The target is the ricin B-type lectin domain of human lymphocyte antigen 75: NDPFTIVHGNTGKCIKPVYGWIVADDCDETEDKLWKWVSQHRLFHLHSQKCLGLDITKSVNELRMFSCDSSAMLWWKCEHHSLYGAARYRLALKDGHGTAISNASDVWKKGGSEESLCDQPYHE

The starting binder is a nanobody: QLQLVESGGGLVQAGGSMRLSCAASRNFGIILMGWHRQAPGKQRELVAKISSVSIYYADSVKGRFTISRDNTKNTVYLQMNSLKVEDTAVYYCAAFTRGSVDFYWGQGTQVTVSS

Computed backbone of the complex, before any changes:
Amino acid sequence: NDPFTIVHGNTGKCIKPVYGWIVADDCDETEDKLWKWVSQHRLFHLHSQKCLGLDITKSVNELRMFSCDSSAMLWWKCEHHSLYGAARYRLALKDGHGTAISNASDVWKKGGSEESLCDQPYHE
Amino acid sequence: QLQLVESGGGLVQAGGSMRLSCAASRNFGIILMGWHRQAPGKQRELVAKISSVSIYYADSVKGRFTISRDNTKNTVYLQMNSLKVEDTAVYYCAAFTRGSVDFYWGQGTQVTVSS
């Protein structure tokens, strides 16, 4: 279960959190761009030690980092190159910033590996 | 587990009003309720949602539709005023619970707006 980058297939950029919000940046394997699948379908960020979450209770859905032991909406699943969060909103990039929308066509890949991002080692 | 029952749909003339209701079988764990709609040949789209912290309306209905919730009855309402032919769709009640991964959906209720 090696750490990996999460690559936006449409742009070739990698995602990382900046002050808890998701942005796109040039890909490299610095710790601020490294992620792991962990139990309960969470995406764990190595440098911050936090989990990616999607809060759909706000007027505009908020994609940001949360404590991994919080009850925030931390669930993610990868299917057919799409990365789905709470209520199956799909991860997307808009103007270099991470968001989640219902009709995204964004393609997501695991960087530096032939393994699919959709190979989640923790299932229930 | 959680069941949602919509009521209030039907036929209405353009410019008219209609109120949809959706009763949930229980209130425990519900953190968001809302209304989506699906017109023939189109994808289901969010119309309005309500949580303890915010209310959202799609631009196409803002100013004409009002969502409200009665927590004592586990019921969400959608008041639809100034209805247009393009509002014609099947309207689905949706609820999101703490710990779930997807919406619970009602069976849908048809709203038809005639010119």
């Amino acid at each position: 279960n090696d750490p990996f980058t999460i690559v936006h297939g449409n742009t070739g950029k990698c995602i990382k959190p900046v002050y808890g919000w998701i942005v796109a940046d040039d890909c490299d394997e610095t710790e601020d761009k490294l992620w792991k699948w962990v139990s309960q379908h969470r995406l764990f960020h190595l440098h911050s030690q936090k989990c990616l979450g999607l809060d759909i209770t706000k007027s505009v859905n908020e994609l940001r980092m949360f404590s991994c032991d919080s009850s925030a909406m931390l669930w993610w699943k990868c299917e057919h190159h799409s990365l789905y969060g709470a209520a199956r909103y799909r991860l997307a990039l808009k103007d270099g910033h991470g968001t989640a929308i219902s009709n995204a066509s964004d393609v997501w890949k695991k960087g530096g590996s032939e393994e699919s991002l959709c190979d989640q080692p923790y299932h229930e | 587990q959680l069941q949602l029952v919509e009521s209030g749909g039907g036929l209405v003339q353009a410019g008219g009003s209609m109120r949809l209701s959706c009763a949930a079988s229980r209130n425990f764990g519900i953190i968001l309720m809302g209304w989506h709609r699906q017109a023939p040949g189109k994808q289901r789209e969010l119309v309005a949602k309500i949580s303890s912290v915010s209310i959202y309306y799609a631009d196409s209905v803002k100013g004409r539709f009002t969502i409200s919730r009665d927590n004592t009855k586990n019921t969400v309402y959608l008041q639809m005023n100034s209805l247009k032919v393009e509002d014609t769709a099947v309207y689905y009640c949706a609820a999101f619970t703490r710990g779930s991964v997807d919406f619970y959906w009602g069976q849908g209720t048809q709203v038809t707006v005639s010119s």

The site includes a target loop from Ile56 to Ser59, a second loop carrying Met73 and Trp75, and the stretch from Ala86 to Arg88. The nanobody's CDR2 hydrogen-bonds to the backbone of the first loop, while CDR1 and CDR3 cover mostly nonpolar side chains. Numbering is sequential along each chain and follows no antibody scheme.

All structures here are predicted, and each verdict on binding is computed from them rather than measured. Every candidate is compared with its parent, the best design so far.

## Candidate 1: Ser54 to Gly

Mutating Ser54 to Gly in CDR2 weakens predicted binding. The serine hydrogen-bonds to the backbone of target Thr57 and Ser59. Glycine has no hydroxyl to offer, which may matter in this parent, but the mutant cannot be placed reliably enough to tell.

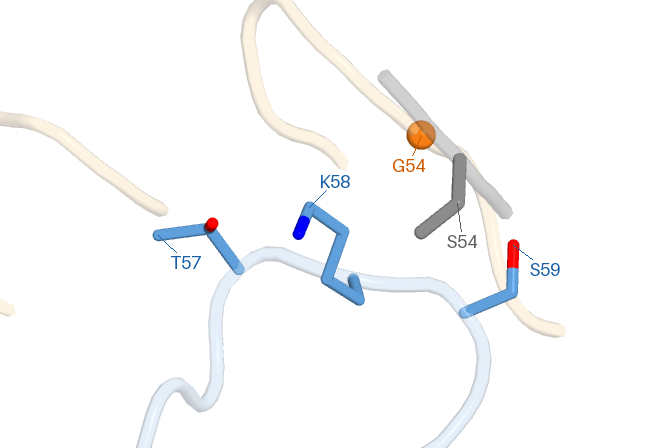
Ser54 to Gly near target Thr57, Lys58 and Ser59, with the old side chain in gray, the new residue in orange and the target in blue. The close-ups each come from a single predicted structure, whose polar contacts are dashed; the text follows the consensus of the predictions, so the two can differ.

## Candidate 2: Val53 to Thr

Val53 to Thr, also in CDR2, gives stronger predicted binding and is carried forward. Valine rests against target Thr57 and Lys58, whereas threonine only grazes Thr57, and binder Ser54 loses its hydrogen bonds to the target backbone. A hydroxyl may suit this polar loop better than a methyl group, but the contacts do not explain the gain.

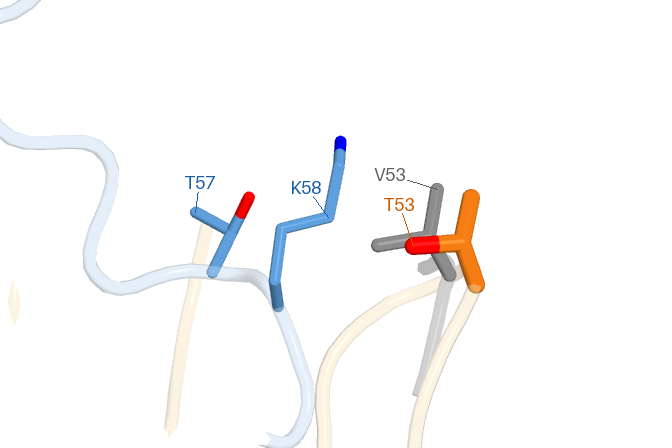
Val53 to Thr beside target Thr57 and Lys58.

## Candidate 3: Arg98 to Lys

With Arg98 to Lys in CDR3, predicted binding is about the same, so arginine stays. Its hydrogen bond to the backbone of target Ser71 gives way to a glancing contact with target Ala72, and binder Phe96 and Phe103 lose some packing. That bond appears dispensable.

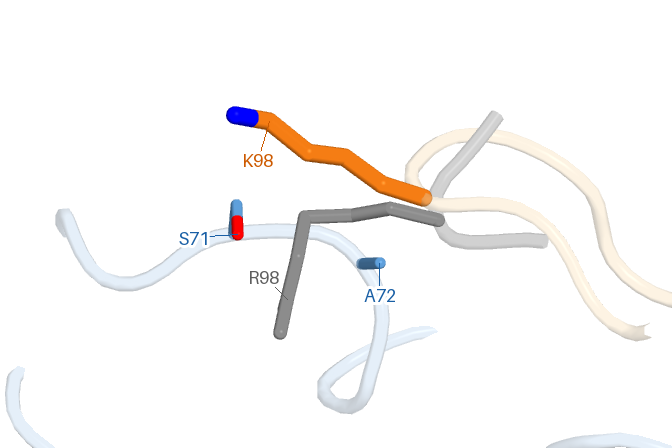
Arg98 to Lys beside target Ser71 and Ala72.

## Candidate 4: Ile31 to Tyr

Changing Ile31 to Tyr in CDR1 makes predicted binding far weaker. Isoleucine lies against target Thr57 and Met73, a reasonable setting for a compact aliphatic group. A long aromatic side chain may not fit there, although the mutant's modelled position is too uncertain to show this.

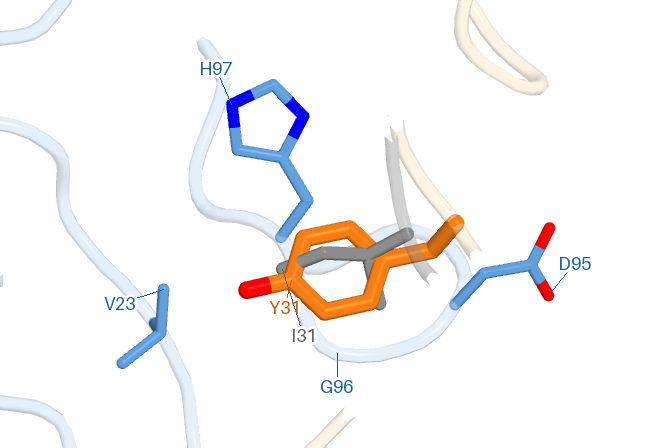
Ile31 to Tyr, with the parent overlaid on the new pose and target Val23, Asp95, Gly96 and His97 drawn.

## Candidate 5: Mutations at 54, 96, 100 and 103

This candidate combines Ser54 to Gly in CDR2 with Phe96 to Leu, Ser100 to Ile and Phe103 to Tyr in CDR3. Predicted binding is stronger, and all four enter the parent.

Leu96 keeps the phenylalanine's contacts with target Ile56, Met73 and Ala86 but loses Ala87. Tyr103 stays on target Ala87 and leaves Ile56. Gly54 gives up the serine's packing on target Lys58 and Ser59 and just brushes Thr57, while position 100 has no consistent partner before or after. Elsewhere, binder Thr53 gains a hydrogen bond to target Thr57, which binder Ile31 leaves, and target Trp75 now meets binder Ile31 and Arg98 instead of Val101.

No single mutation can take the credit. Notice that Gly54, unfavorable alone in the starting design, is acceptable in this new setting.

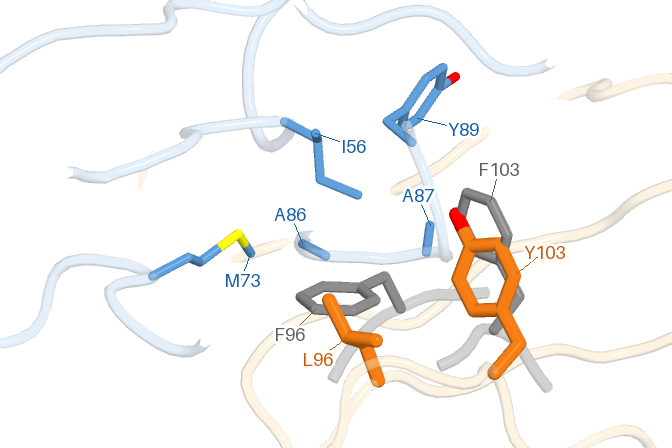
Phe96 to Leu and Phe103 to Tyr among target Ile56, Met73, Ala86, Ala87 and Tyr89.

## Candidate 6: Arg98 to Trp

Arg98 to Trp leaves predicted binding essentially unchanged and is not kept. Tryptophan preserves the arginine's contact with target Trp75 and also reaches Ser71. Both side chains have flat groups suited to lying against a ring, which may make them interchangeable here.

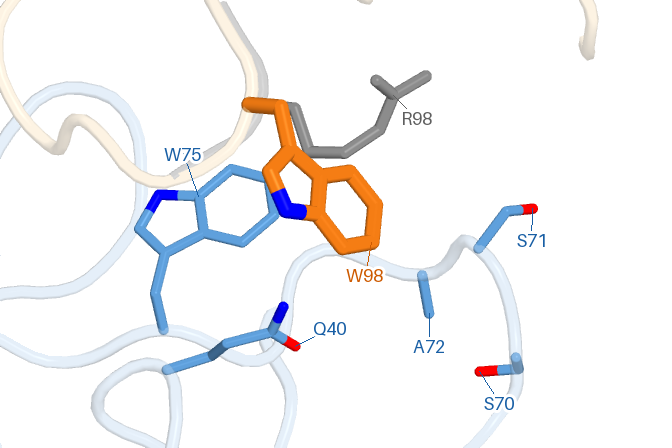
Arg98 to Trp with target Ser71, Ala72 and Trp75.

## Candidate 7: Thr53 to Ser

Trimming Thr53 to Ser makes little difference to predicted binding, and the parent keeps threonine. The hydrogen bond to target Thr57 becomes a simple packing contact, and binder Lys49 also comes to touch that residue. A small polar side chain seems sufficient even without the bond.

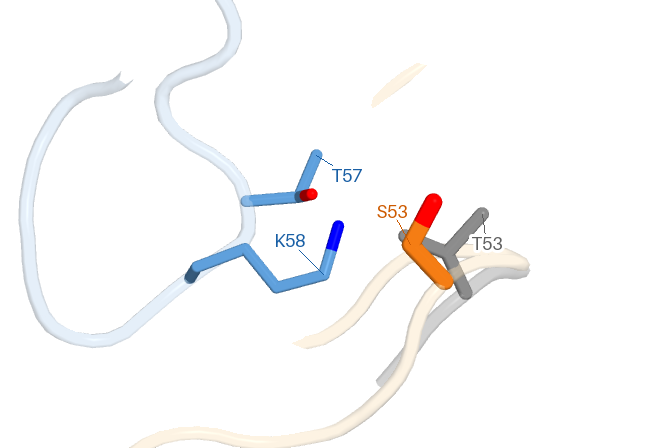
Thr53 to Ser beside target Thr57 and Lys58.

## Candidate 8: Ser52 to Asp

Ser52 to Asp in CDR2 strengthens predicted binding, making this the new parent. Neither residue touches the target consistently, and binder Leu96 loses its contact with target Met73. The charge might complement target Lys58 from a distance, or aspartate might shape CDR2, but the contacts establish neither idea.

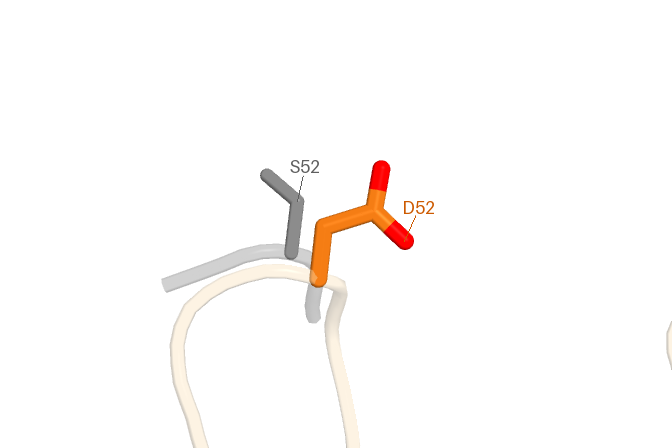
Ser52 to Asp, with no target residue close enough to be drawn.

## Candidate 9: Mutations at 53, 54, 98 and 100

Here Thr53 to Glu and Gly54 to Ser accompany Arg98 to Asp and Ile100 to Ser. Predicted binding is much weaker, and none is kept.

Glu53 lies against target Thr57 and Lys58 without the threonine's hydrogen bond, although Ser54 gains one to that loop's backbone. In the parent, Arg98 bonds to the backbone of target Ser71 and leans on Trp75, whereas Asp98 meets only target Ala72. The backbone hydrogen bond between Ile100 and target Trp75 fades to a faint touch with serine. Binder Ile31 also leaves that tryptophan as Val101 arrives.

The added negative charges or the rearrangement around target Trp75 could be responsible, but their effects cannot be separated.

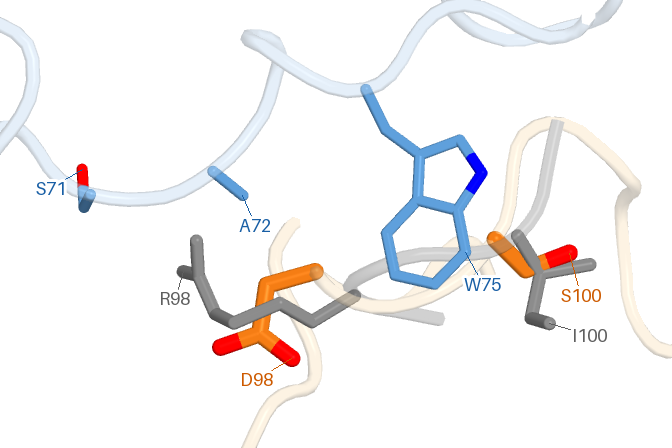
Arg98 to Asp and Ile100 to Ser near target Ser71, Ala72 and Trp75.

## Candidate 10: Leu96 to Tyr

Leu96 to Tyr sharply weakens predicted binding. Tyrosine retains the contact with target Ile56 and adds Ala87, but CDR1 loses its hold: binder Ile31 leaves target Met73 and Trp75, and binder Leu32 leaves target Thr57. New hydrogen bonds elsewhere do not compensate. Since earlier parents accommodate phenylalanine here, the likely difficulty is the extra length and polarity of a hydroxyl in a nonpolar patch.

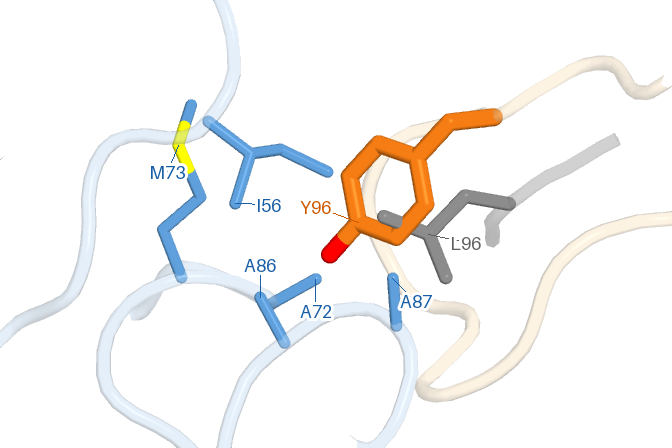
Leu96 to Tyr among target Ile56, Met73, Ala86 and Ala87.

## Candidate 11: Val101 to Phe

After Val101 to Phe in CDR3, predicted binding is far weaker. Valine fits against target Lys77, Gly85 and Arg88, and its backbone hydrogen-bonds to the backbone of target Ala87 and Arg88. Phenylalanine keeps that pairing, but its ring lies against target His41, Trp75, Trp76 and Lys77, and CDR1 again loses packing. The ring seems too large for the valine's seat, and its new neighbors do not make up for the move.

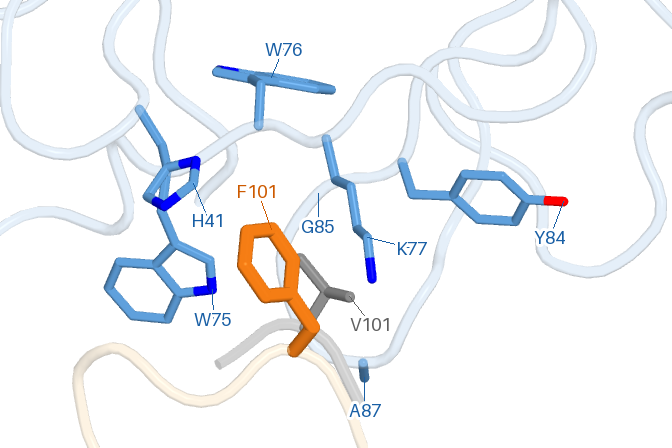
Val101 to Phe with target His41, Trp75, Trp76, Lys77, Gly85 and Ala87.

## Candidate 12: Tyr103 to Trp

Enlarging Tyr103 to Trp yields similar predicted binding, so tyrosine remains. Either ring covers target Ala87. This position appears to have room for different aromatic groups, with no reward for extra size.

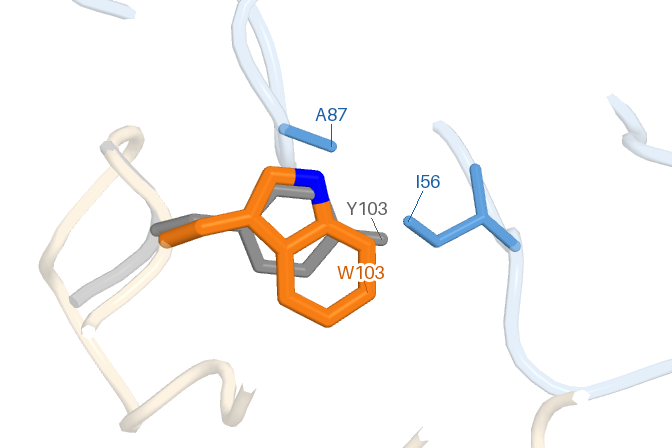
Tyr103 to Trp beside target Ile56 and Ala87.

## Candidate 13: Ile100 to Ser

Reverting Ile100 to Ser on its own scarcely alters predicted binding, and the parent stands. Both residues make a backbone hydrogen bond with target Trp75, so the side chain probably matters little. This reversion alone is therefore unlikely to explain candidate 9.

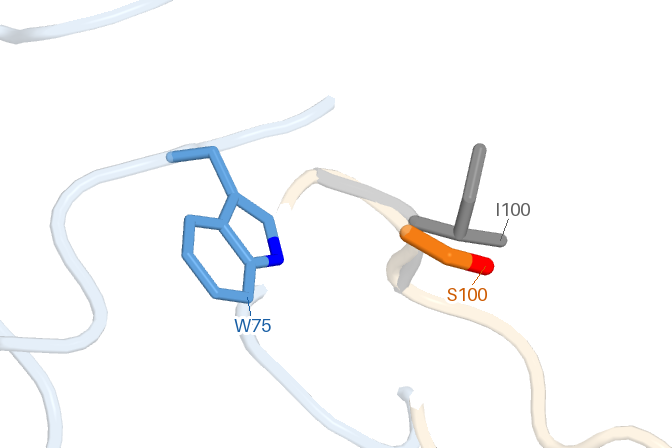
Ile100 to Ser beside target Trp75.

## Candidate 14: Lys49 to Gln

For Lys49 to Gln in CDR2, predicted binding holds about level, and lysine is retained. Lysine hydrogen-bonds to the backbone of target Ile56 and Lys58. Glutamine keeps the bond to target Ile56, while binder Asp102 gains a salt bridge to target Lys77. A long neutral donor can apparently stand in for the charged one.

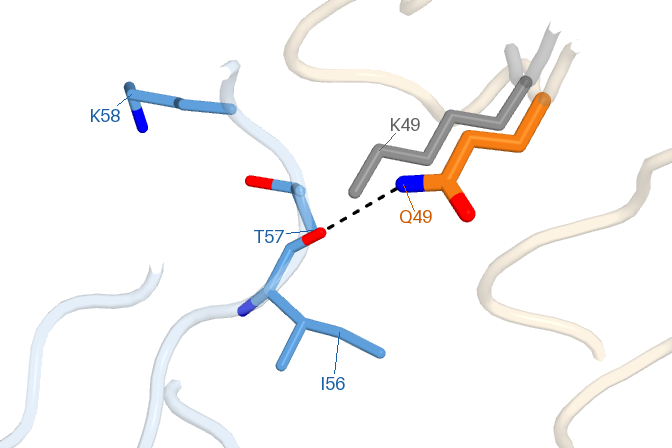
Lys49 to Gln beside target Ile56, Thr57 and Lys58.

## Candidate 15: Val101 to Asn

Val101 to Asn leads to much weaker predicted binding. The mutant has no reliable modelled placement, so its contacts cannot be read. Asparagine is near valine in size, but it is polar and lacks the beta branch that favors an extended backbone. It may therefore upset both the packing around target Gly85 and the pairing with target Ala87 and Arg88.

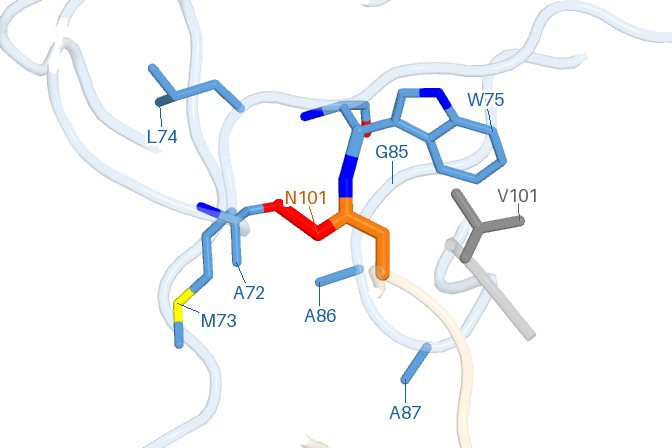
Val101 to Asn with target Met73, Trp75, Gly85, Ala86 and Ala87.

## Candidate 16: Lys49 to Thr

Shortening Lys49 to Thr greatly weakens predicted binding. Where this mutant sits on the target is uncertain. Lysine and glutamine both reach the backbone of target Ile56, and threonine is plausibly too short to do so. Reach seems to matter more than charge.

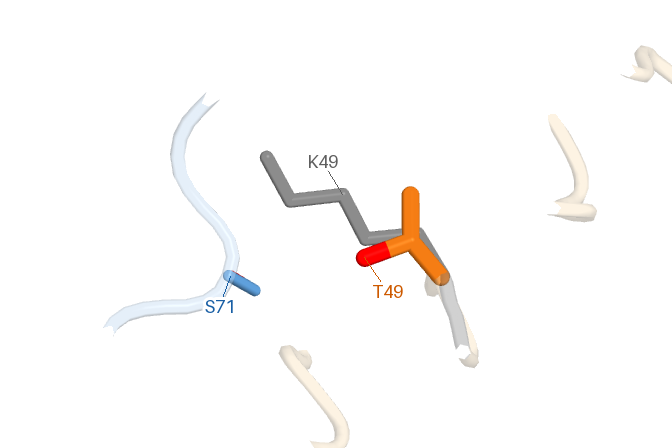
Lys49 to Thr, with the parent overlaid on the new pose and target Ser71 drawn.

## Candidate 17: Tyr56 to Thr

With Tyr56 to Thr in CDR2, predicted binding is stronger, and the mutation is kept. Both side chains rest on target Ser59, so the contacts give no clear reason. A small polar residue may simply match that serine better than a bulky ring does.

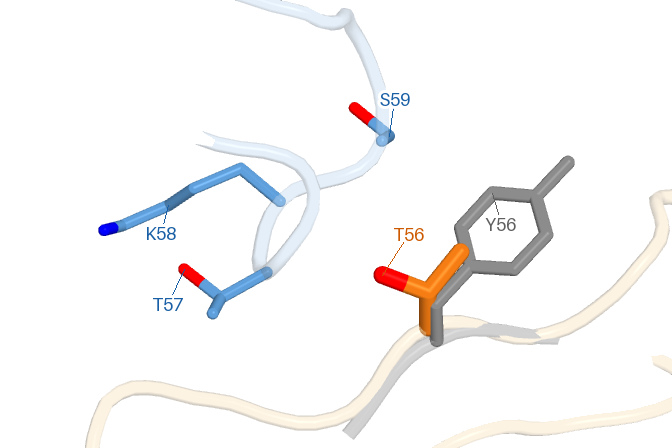
Tyr56 to Thr near target Thr57, Lys58 and Ser59.

## The resulting design

The best design overall is candidate 17: QLQLVESGGGLVQAGGSMRLSCAASRNFGIILMGWHRQAPGKQRELVAKISDTGITYADSVKGRFTISRDNTKNTVYLQMNSLKVEDTAVYYCAALTRGIVDYYWGQGTQVTVSS

It differs from the start by Ser52 to Asp, Val53 to Thr, Ser54 to Gly, Tyr56 to Thr, Phe96 to Leu, Ser100 to Ile and Phe103 to Tyr. Its predicted binding is far stronger than the starting nanobody's, with moderate confidence in the modelled interface.

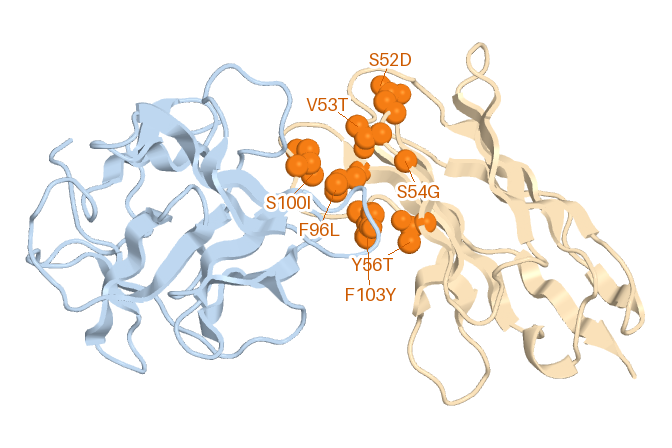
The final complex, with the target in pale blue, the binder in pale orange and the side chains that differ from the start as orange spheres.

## What this target wants

The predictions favor compact nonpolar side chains at the heart of the interface: Ile31 against target Met73 and Trp75, Leu96 against target Ile56 and Ala86, and Val101 where the binder's backbone pairs with target Ala87 and Arg88. Binder Leu32 also covers target Ile56, and binder Asp102 forms a salt bridge with target Arg88, though neither is tested by mutation.

Along the target loop from Ile56 to Ser59, they favor a long hydrogen-bond donor at binder position 49, either Lys or Gln, together with small polar residues: Asp at 52, Thr or Ser at 53, and Thr at 56. There is more freedom at binder positions 98 (Arg, Lys or Trp), 100 (Ile or Ser) and 103 (Tyr or Trp).

The predictions argue against tyrosine at binder positions 31 and 96, a bulky or polar residue at 101, and a short one at 49. Acidic residues at 53 and 98 also deserve caution, although that evidence comes only from a combined change.